# Mutating a nanobody against an IrrE N-terminal-like domain

The target was a bacterial protein containing an IrrE N-terminal-like domain, and the sequence used may cover just one domain of it.

Target sequence: MIAANYTYAREMARKILKKHKINEVPTNLQVICESLGLEYVELDDPDELDGMILELDGTRVAMLNKAKPFVRARFTLAHELGHIFLNHDKREFYDAEVAREYGEDMPENAKPPKEQEADAFASELLIPVEQLKKYQSDLKNPDKLAGIFQVSKPAMTIAIANFFGSARNFR

Starting nanobody (VHH): QVQLVESGGGLVQPGGSLRLSCAASRSLSSFLIVGWYRQAPGKERESVASHVSDDYIKYADSVKGRFTISRDNAKNTVYLQMNSLKPEDTAVYYCTTYKAKENEESWGQGTQVTVSS

A model of the two together, with the target as the first chain:
Amino acid sequence: MIAANYTYAREMARKILKKHKINEVPTNLQVICESLGLEYVELDDPDELDGMILELDGTRVAMLNKAKPFVRARFTLAHELGHIFLNHDKREFYDAEVAREYGEDMPENAKPPKEQEADAFASELLIPVEQLKKYQSDLKNPDKLAGIFQVSKPAMTIAIANFFGSARNFR
Amino acid sequence: QVQLVESGGGLVQPGGSLRLSCAASRSLSSFLIVGWYRQAPGKERESVASHVSDDYIKYADSVKGRFTISRDNAKNTVYLQMNSLKPEDTAVYYCTTYKAKENEESWGQGTQVTVSS
Repeated sequence: MIAANYTYAREMARKILKKHKINEVPTNLQVICESLGLEYVELDDPDELDGMILELDGTRVAMLNKAKPFVRARFTLAHELGHIFLNHDKREFYDAEVAREYGEDMPENAKPPKEQEADAFASELLIPVEQLKKYQSDLKNPDKLAGIFQVSKPAMTIAIANFFGSARNFR
Repeated sequence: QVQLVESGGGLVQPGGSLRLSCAASRSLSSFLIVGWYRQAPGKERESVASHVSDDYIKYADSVKGRFTISRDNAKNTVYLQMNSLKPEDTAVYYCTTYKAKENEESWGQGTQVTVSS
């Protein structure tokens, strides 16, 4: 398996945001889903998955579960969109990953490379670097930014760390 | 495991109508998808109608405008109203349920619909 290409995944997310003129946070996942020809449905079912994309009668349907922690459901749906935009073959990742696709508790380096790419895509889609630049005065307050971007605090903390690393060019 | 029992099939002339019923042994609200598939002789099963939420329903192109899926929560029963029937609608019709979290798919035993002069 080839190692994860984080740069490609992040640049694809940026391209999608630019293509659809998404310049506000939190990122509008419904607009992105509809641009792919997916129908968008919200669930309210505590006994179902956080988010998913299923095919019904020849139509792909993106589903966000409002009964789940909202920020987790958004990340899960963005992750599934990553598989689509990065042209991942579902068979290469599907067999290993149903339970782990909710996996805030799984170490990132234990995931298959394509799952790591989908995570990087989702993070950039939901926390765009161009939007972080606009919130520079708040970078020391990850709780506030997590609320603004509608992401988890750990995800925001990682994105802020990556932002500083990129700005210094130490990577 | 859910038990699904279809009824209402039979022989009908072209242009006629039938209403299929599916009685479930558990609440239909416990499933992500409740729907109908059909299989004609010598053909693969195909989806006919899927009911995902109160307001989201998807039909196969071949039945749009002629078939309507609905449910009666008091009777724990899902229906397929089949109007303007054509010979190509001849098939065994199956009630199905799906729950994504458990990857659980269940099928009834089927009811025959035959559209013939």

The site lay on strands carrying hydrophobic side chains, bordered by loops rich in acidic residues. At the start, the nanobody's L32, V52 and Y56 lay against the strands, its CDR3 ran along the target loop from D47 to L49, and its S47 and K58 met the loop around target D57.

Every structure and outcome here was computed, and none came from a binding experiment. Each step mutated the template, meaning the best design up to that point, and was compared with it. Residues are numbered sequentially along each chain, without an antibody numbering scheme.

## 1. A to D at position 100

Changing A to D at position 100, in CDR3, caused a large decrease in predicted affinity. The alanine had rested against target L49 and M52, with its backbone hydrogen-bonded to target E48. The variant could not be placed reliably, but a carboxylate probably suited neither those hydrophobic neighbours nor the nearby acid. The starting design remained the template.

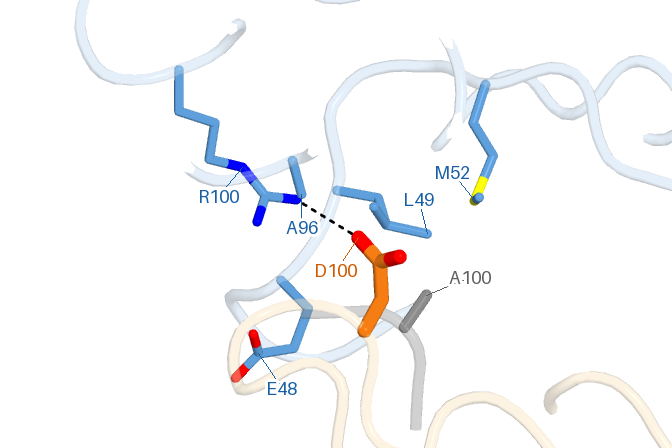
A to D at position 100 near target E48, L49 and M52, with the old side chain in gray, the new one in orange and target residues in blue. The close-ups each come from a single predicted structure, whose polar contacts are dashed; the description keeps to bonds found in a majority of the models.

## 2. L to G at position 32

With L to G at position 32, in CDR1, the design ranked far lower and was dropped. The leucine had nestled among target L43, E48, M52 and M63, and the glycine variant had no dependable binding geometry. Removing the side chain likely left this mostly hydrophobic patch unfilled and may have loosened CDR1.

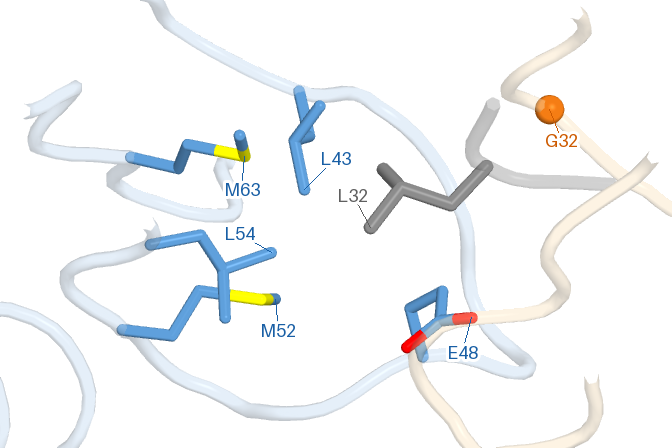
L to G at position 32, overlaid on the earlier design's pose beside target L43, E48, M52 and M63.

## 3. L to I at position 32 and A to N at position 100

Pairing L to I at position 32 with A to N at position 100 sharply decreased predicted affinity. Both original residues had touched target M52, and the variant's placement was uncertain. Isoleucine branches closer to the backbone than leucine, while asparagine is larger and more polar than alanine. Either could have spoiled the fit, and neither was kept.

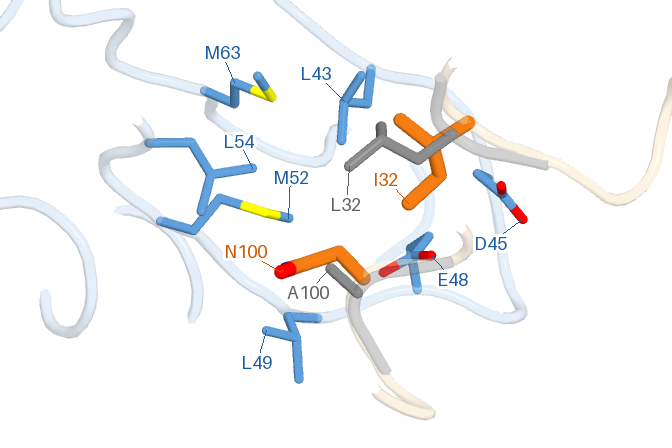
L to I at position 32 and A to N at position 100, overlaid on the earlier pose near target L43, E48, L49 and M52.

## 4. S to N at position 50 and Y to S at position 59

The CDR2 mutations S to N at position 50 and Y to S at position 59 left the ranking about level. The asparagine hydrogen-bonded to target D57, where the serine had made no consistent contact. Position 59 only grazed that aspartate before and after. Elsewhere, binder K99 lost its salt bridge to target E48, perhaps offsetting the new bond. The template was unchanged.

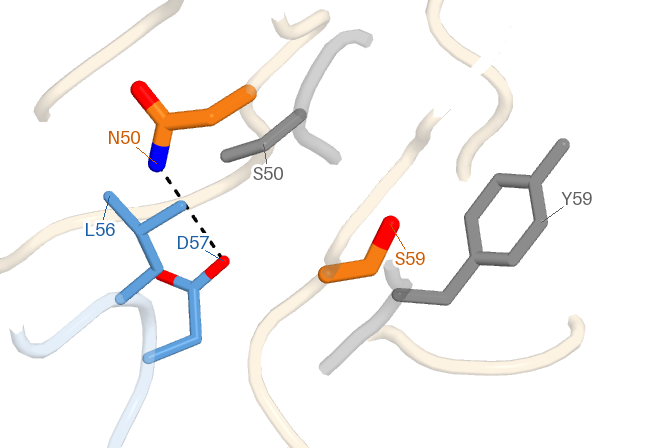
S to N at position 50 and Y to S at position 59, beside target L56 and D57.

## 5. Y to L at position 56 and K to Y at position 101

A design with Y to L at position 56, in CDR2, and K to Y at position 101, in CDR3, ranked lower. The leucine still covered target V41 and V61 but lost the tyrosine's packing and hydrogen bond with target E39. Binder Y101 kept the lysine's contacts along target D47 to L49 and removed a positive charge near target K68.

Any relief from that repulsion was apparently outweighed. Binder K58 also lost its hydrogen bond to target T59, and binder K99 its salt bridge to target E48. The cost could not be assigned to one mutation, and both were discarded.

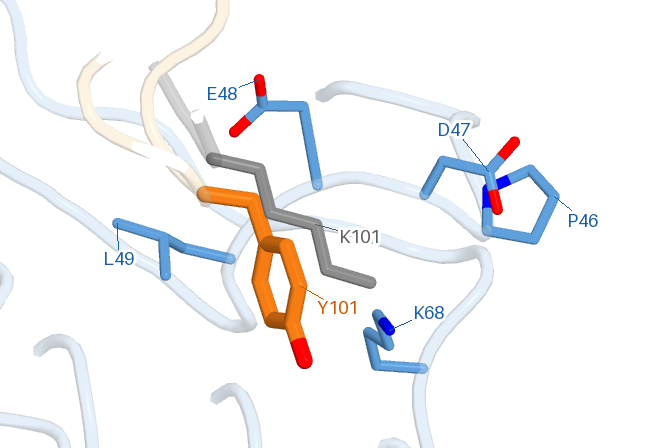
K to Y at position 101, near target D47, E48, L49 and K68.

## 6. K to S at position 58 and Y to S at position 59

Predicted affinity increased with K to S at position 58 and Y to S at position 59, both in CDR2. The lysine had lain against target D57 and T59, hydrogen-bonding to the latter. Binder S58 instead bonded to target D57 and the backbone of target L56, while position 59 stayed peripheral.

The backbones of binder V48, A49 and S50 also gained hydrogen bonds to target D57, suggesting that the smaller side chains let this loop settle closer. Binder Y56 lost its hydrogen bond to target E39. This design became the template.

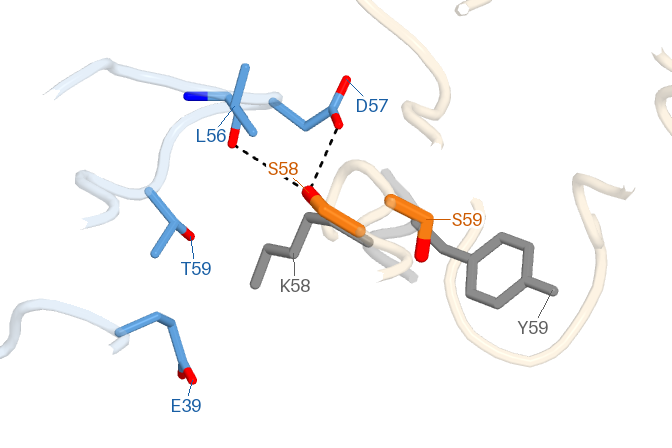
K to S at position 58 and Y to S at position 59, with target E39, L56, D57 and T59.

## 7. S to K at position 58

After S to K at position 58, the design ranked much lower. The lysine formed a salt bridge with target E39 and lay across target L56, D57 and T59, and binder Y56 regained its bond to target E39. However, the serine's hydrogen bonds disappeared, as did those from binder V48 and A49 to target D57. Binder L32 also came away from target L43.

Since S59 was still present, this reversal showed that the previous gain depended on S58, which was retained. A close fit to the loop seemed to matter more than a complementary charge.

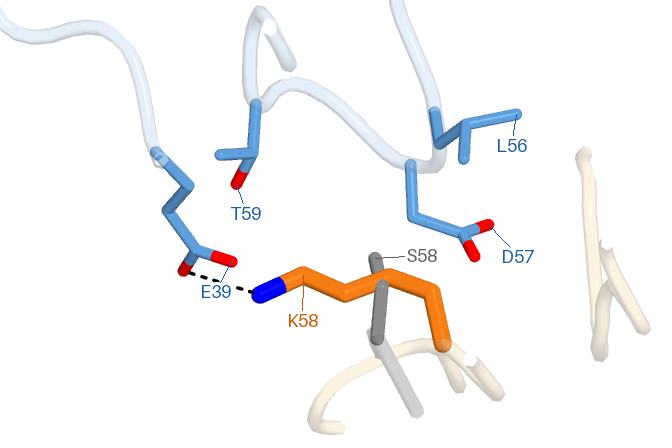
S to K at position 58, among target E39, L56, D57 and T59.

## 8. S to T at position 50 and N to G at position 103

Combining S to T at position 50 with N to G at position 103, in CDR3, decreased predicted affinity greatly. The serine had bonded to target D57 through backbone and side chain, whereas the threonine merely brushed target T59. Binder S47 and V48 lost contact with target D57, and binder I33 with target L56.

Position 103 had no lasting target contact in either form. Threonine's extra methyl may have crowded the target loop, though added CDR3 flexibility from glycine could also have contributed. Neither mutation was kept.

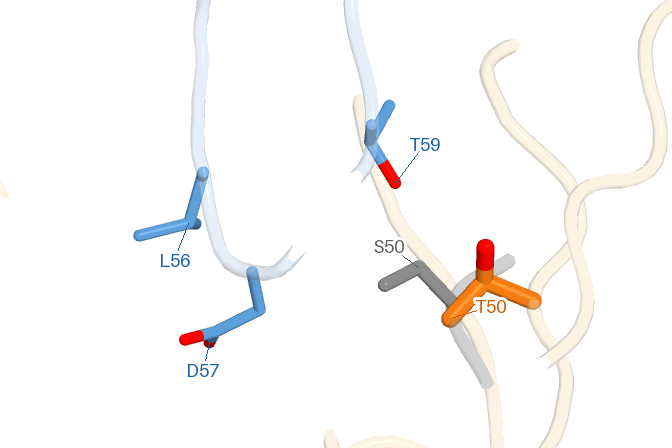
S to T at position 50, next to target L56, D57 and T59.

## 9. Y to N at position 56

Y to N at position 56 ranked far below the template and was set aside. The tyrosine had lain on target E39 and V41, and the variant yielded no trustworthy pose. A short polar amide probably could not replace the ring's broad cover of these strand residues.

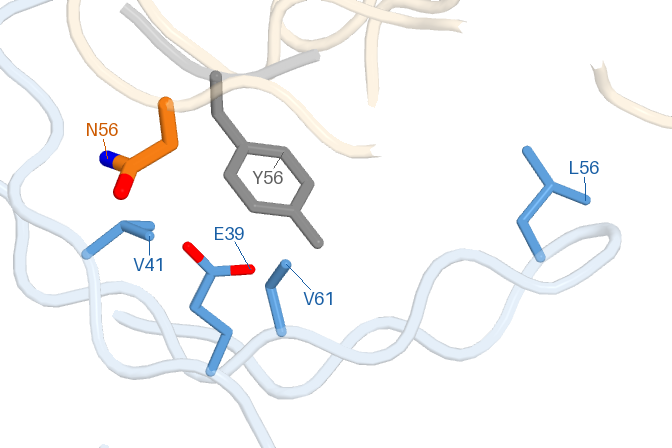
Y to N at position 56, facing target E39, V41, L56 and V61.

## 10. S to N at position 50

On its own, S to N at position 50 left predicted affinity essentially unchanged. The asparagine hydrogen-bonded to target D57, but the backbone bonds from binder positions 48 to 50 were lost, along with the packing of binder S47. The contacts did not explain why this cost so little, and they cautioned against treating those backbone bonds as indispensable. The template kept its serine.

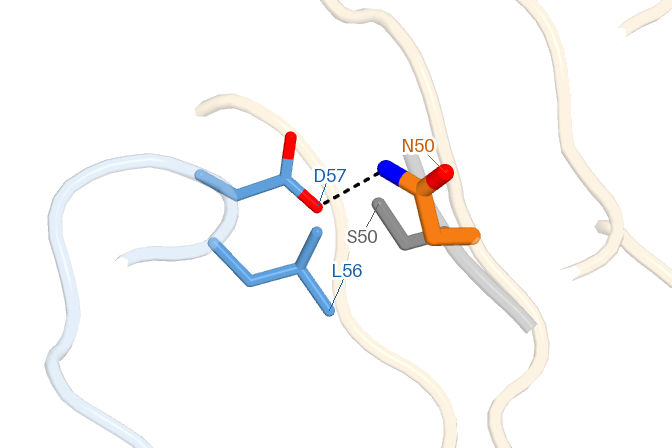
S to N at position 50, close to target L56 and D57.

## 11. Y to V at position 56

A steep decrease in predicted affinity followed Y to V at position 56. In place of the ring's packing on target E39 and V41, there was no reliably modelled interface. Valine is hydrophobic but short, and the longer leucine in step 5 had at least held a pose, so reach probably mattered here. The tyrosine stayed.

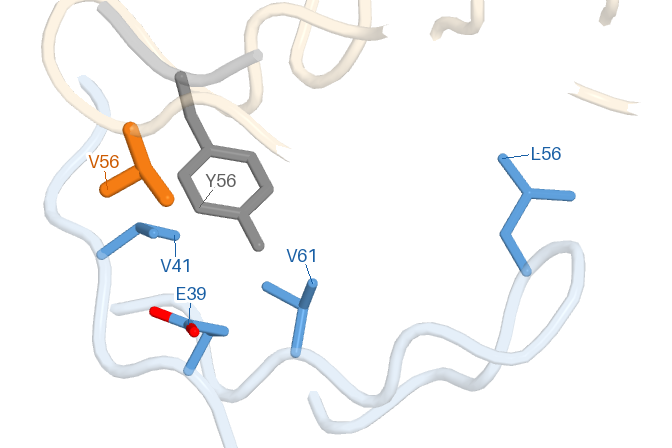
Y to V at position 56, opposite target E39, V41, L56 and V61.

## 12. K to H at position 99

The design with K to H at position 99, in CDR3, ranked much lower and was not kept. The lysine had hydrogen-bonded to the backbone of target D47, while the variant's position on the target was unresolved. Histidine is shorter and mostly neutral, so it may have lacked the reach or charge for this acidic loop.

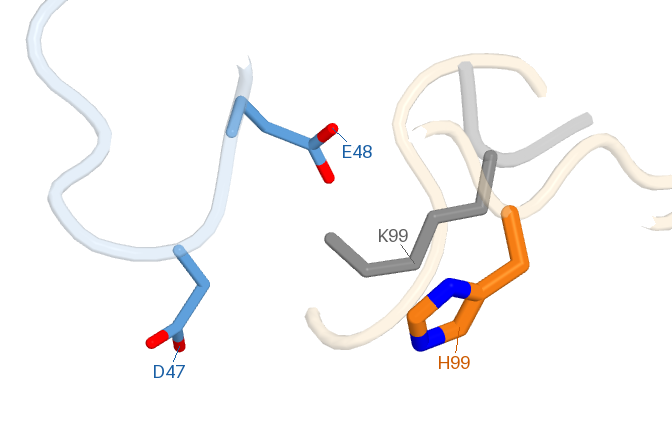
K to H at position 99, beside target D47 and E48.

## 13. S to D at position 59

S to D at position 59 decreased predicted affinity. Both side chains made only marginal contact with target D57, but the backbones of binder A49 and S50 lost their bonds to it. Repulsion between the aspartates plausibly disturbed the loop's seating. S59 was retained.

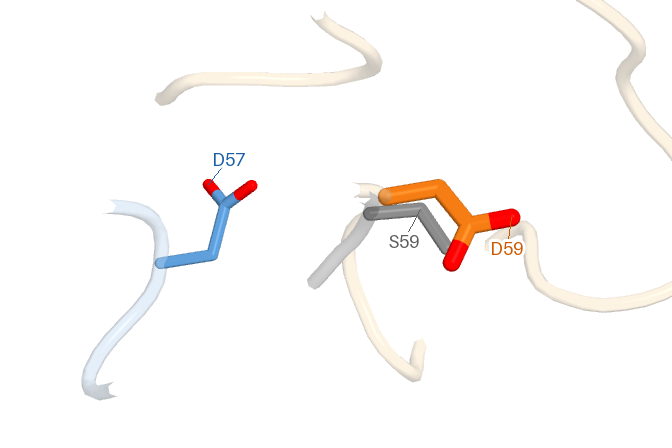
S to D at position 59, near target D57.

## 14. D to V at position 55

With D to V at position 55, in CDR2, the design ranked higher and became the template. The aspartate had made no persistent contact, and the valine lightly touched target V41, E42 and L43. Such faint contact suggested that part of the benefit came from removing a negative charge near an acidic surface.

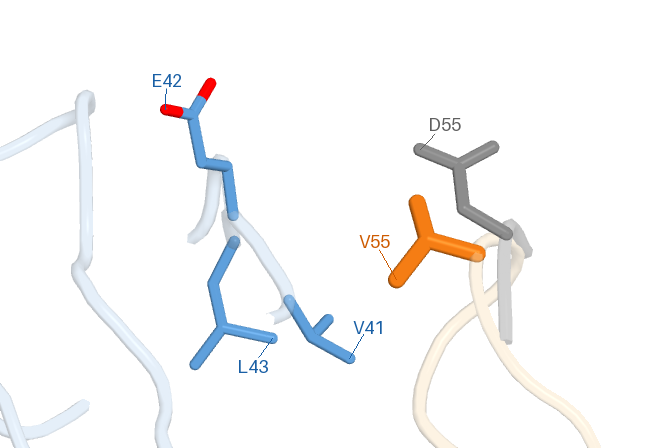
D to V at position 55, alongside target V41, E42 and L43.

## 15. V to T at position 55 and Y to R at position 56

Predicted affinity decreased markedly with V to T at position 55 and Y to R at position 56. The threonine lost the valine's light contacts. The arginine formed a salt bridge with target E39 but gave up the tyrosine's cover of target V41 and V61.

The whole nanobody shifted. Binder Y37, V52 and S53 found new contacts with target D57, V61 and V41, respectively, while binder L32 left target L43, E48 and M52. The salt bridge apparently could not compensate for the lost packing, although neither mutation was isolated. Both were dropped.

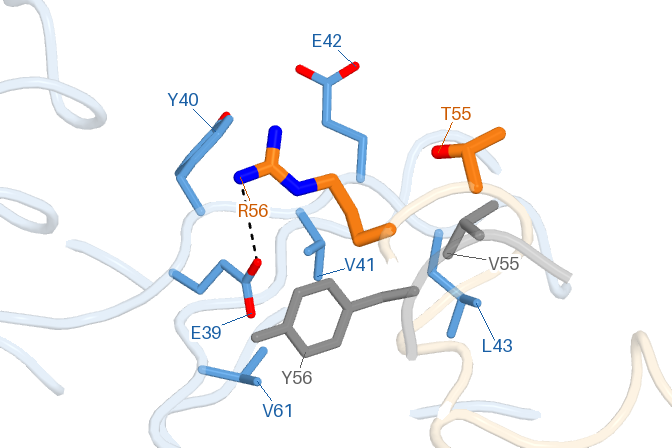
V to T at position 55 and Y to R at position 56, near target E39, V41, L43 and V61.

## 16. S to H at position 53

S to H at position 53, in CDR2, increased predicted affinity. The serine had only skimmed target L43, whereas the histidine lay against target D45 and hydrogen-bonded to it. Its longer, hydrogen-donating side chain seemed well suited to this acidic edge. The mutation was carried into the template.

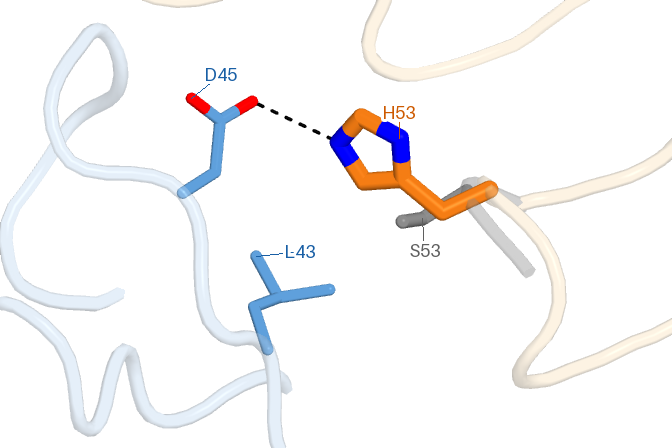
S to H at position 53, with target L43 and D45.

## 17. I to Y at position 33

The variant with I to Y at position 33, in CDR1, ranked far lower and was discarded. The isoleucine had rested on target L56, and no credible pose emerged with tyrosine. The larger ring may not have fitted this aliphatic contact.

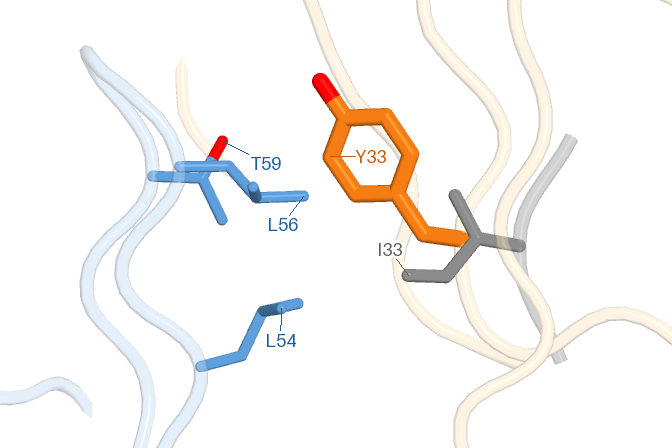
I to Y at position 33, near target L54, L56 and T59.

## The final design and what the target favored

The best design came from step 16. It carried S to H at position 53, D to V at position 55, K to S at position 58 and Y to S at position 59. It ranked far higher than the start, with a confidently predicted interface.

Final nanobody: QVQLVESGGGLVQPGGSLRLSCAASRSLSSFLIVGWYRQAPGKERESVASHVHDVYISSADSVKGRFTISRDNAKNTVYLQMNSLKPEDTAVYYCTTYKAKENEESWGQGTQVTVSS

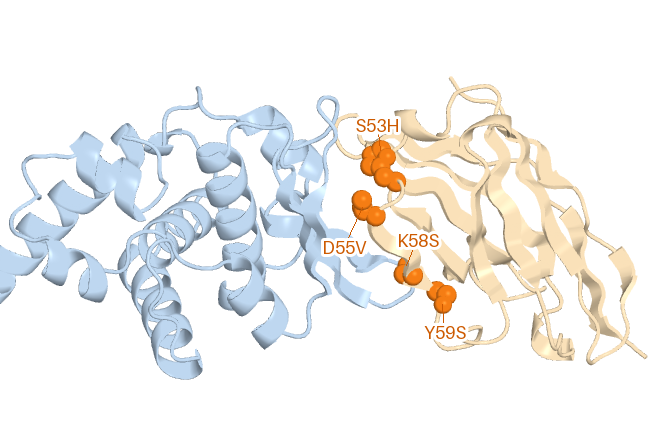
The final complex, with the target in pale blue, the nanobody in pale orange and side chains that differ from the start as orange spheres.

On the strands, the predictions favored well-fitted hydrophobic side chains. Binder L32 covered target L43, M52 and M63, with V52 also on target M63 and I33 on target L56. Binder V55 packed on target V41, and the broad ring of Y56 spanned target E39, V41 and V61.

At the acidic loops, they favored hydrogen-bond donors of the right size. A small serine at binder position 58 met target D57, as did binder residues 47 to 50, with serine or asparagine tolerated at 50. Binder H53 reached target D45. In CDR3, the backbones of A100 and K101 held target E48, with the small alanine against target M52. Lysine was preferred to histidine at binder position 99, although it had no clear contact in the final model.

The predictions argued against aspartate at binder positions 55, 59 and 100, against shrinking L32 or Y56, and against a bulky ring at 33. Despite the site's acidity, they did not favor lysine at 58 or the design with arginine at 56, both of which gained a salt bridge to target E39 while losing close fit elsewhere.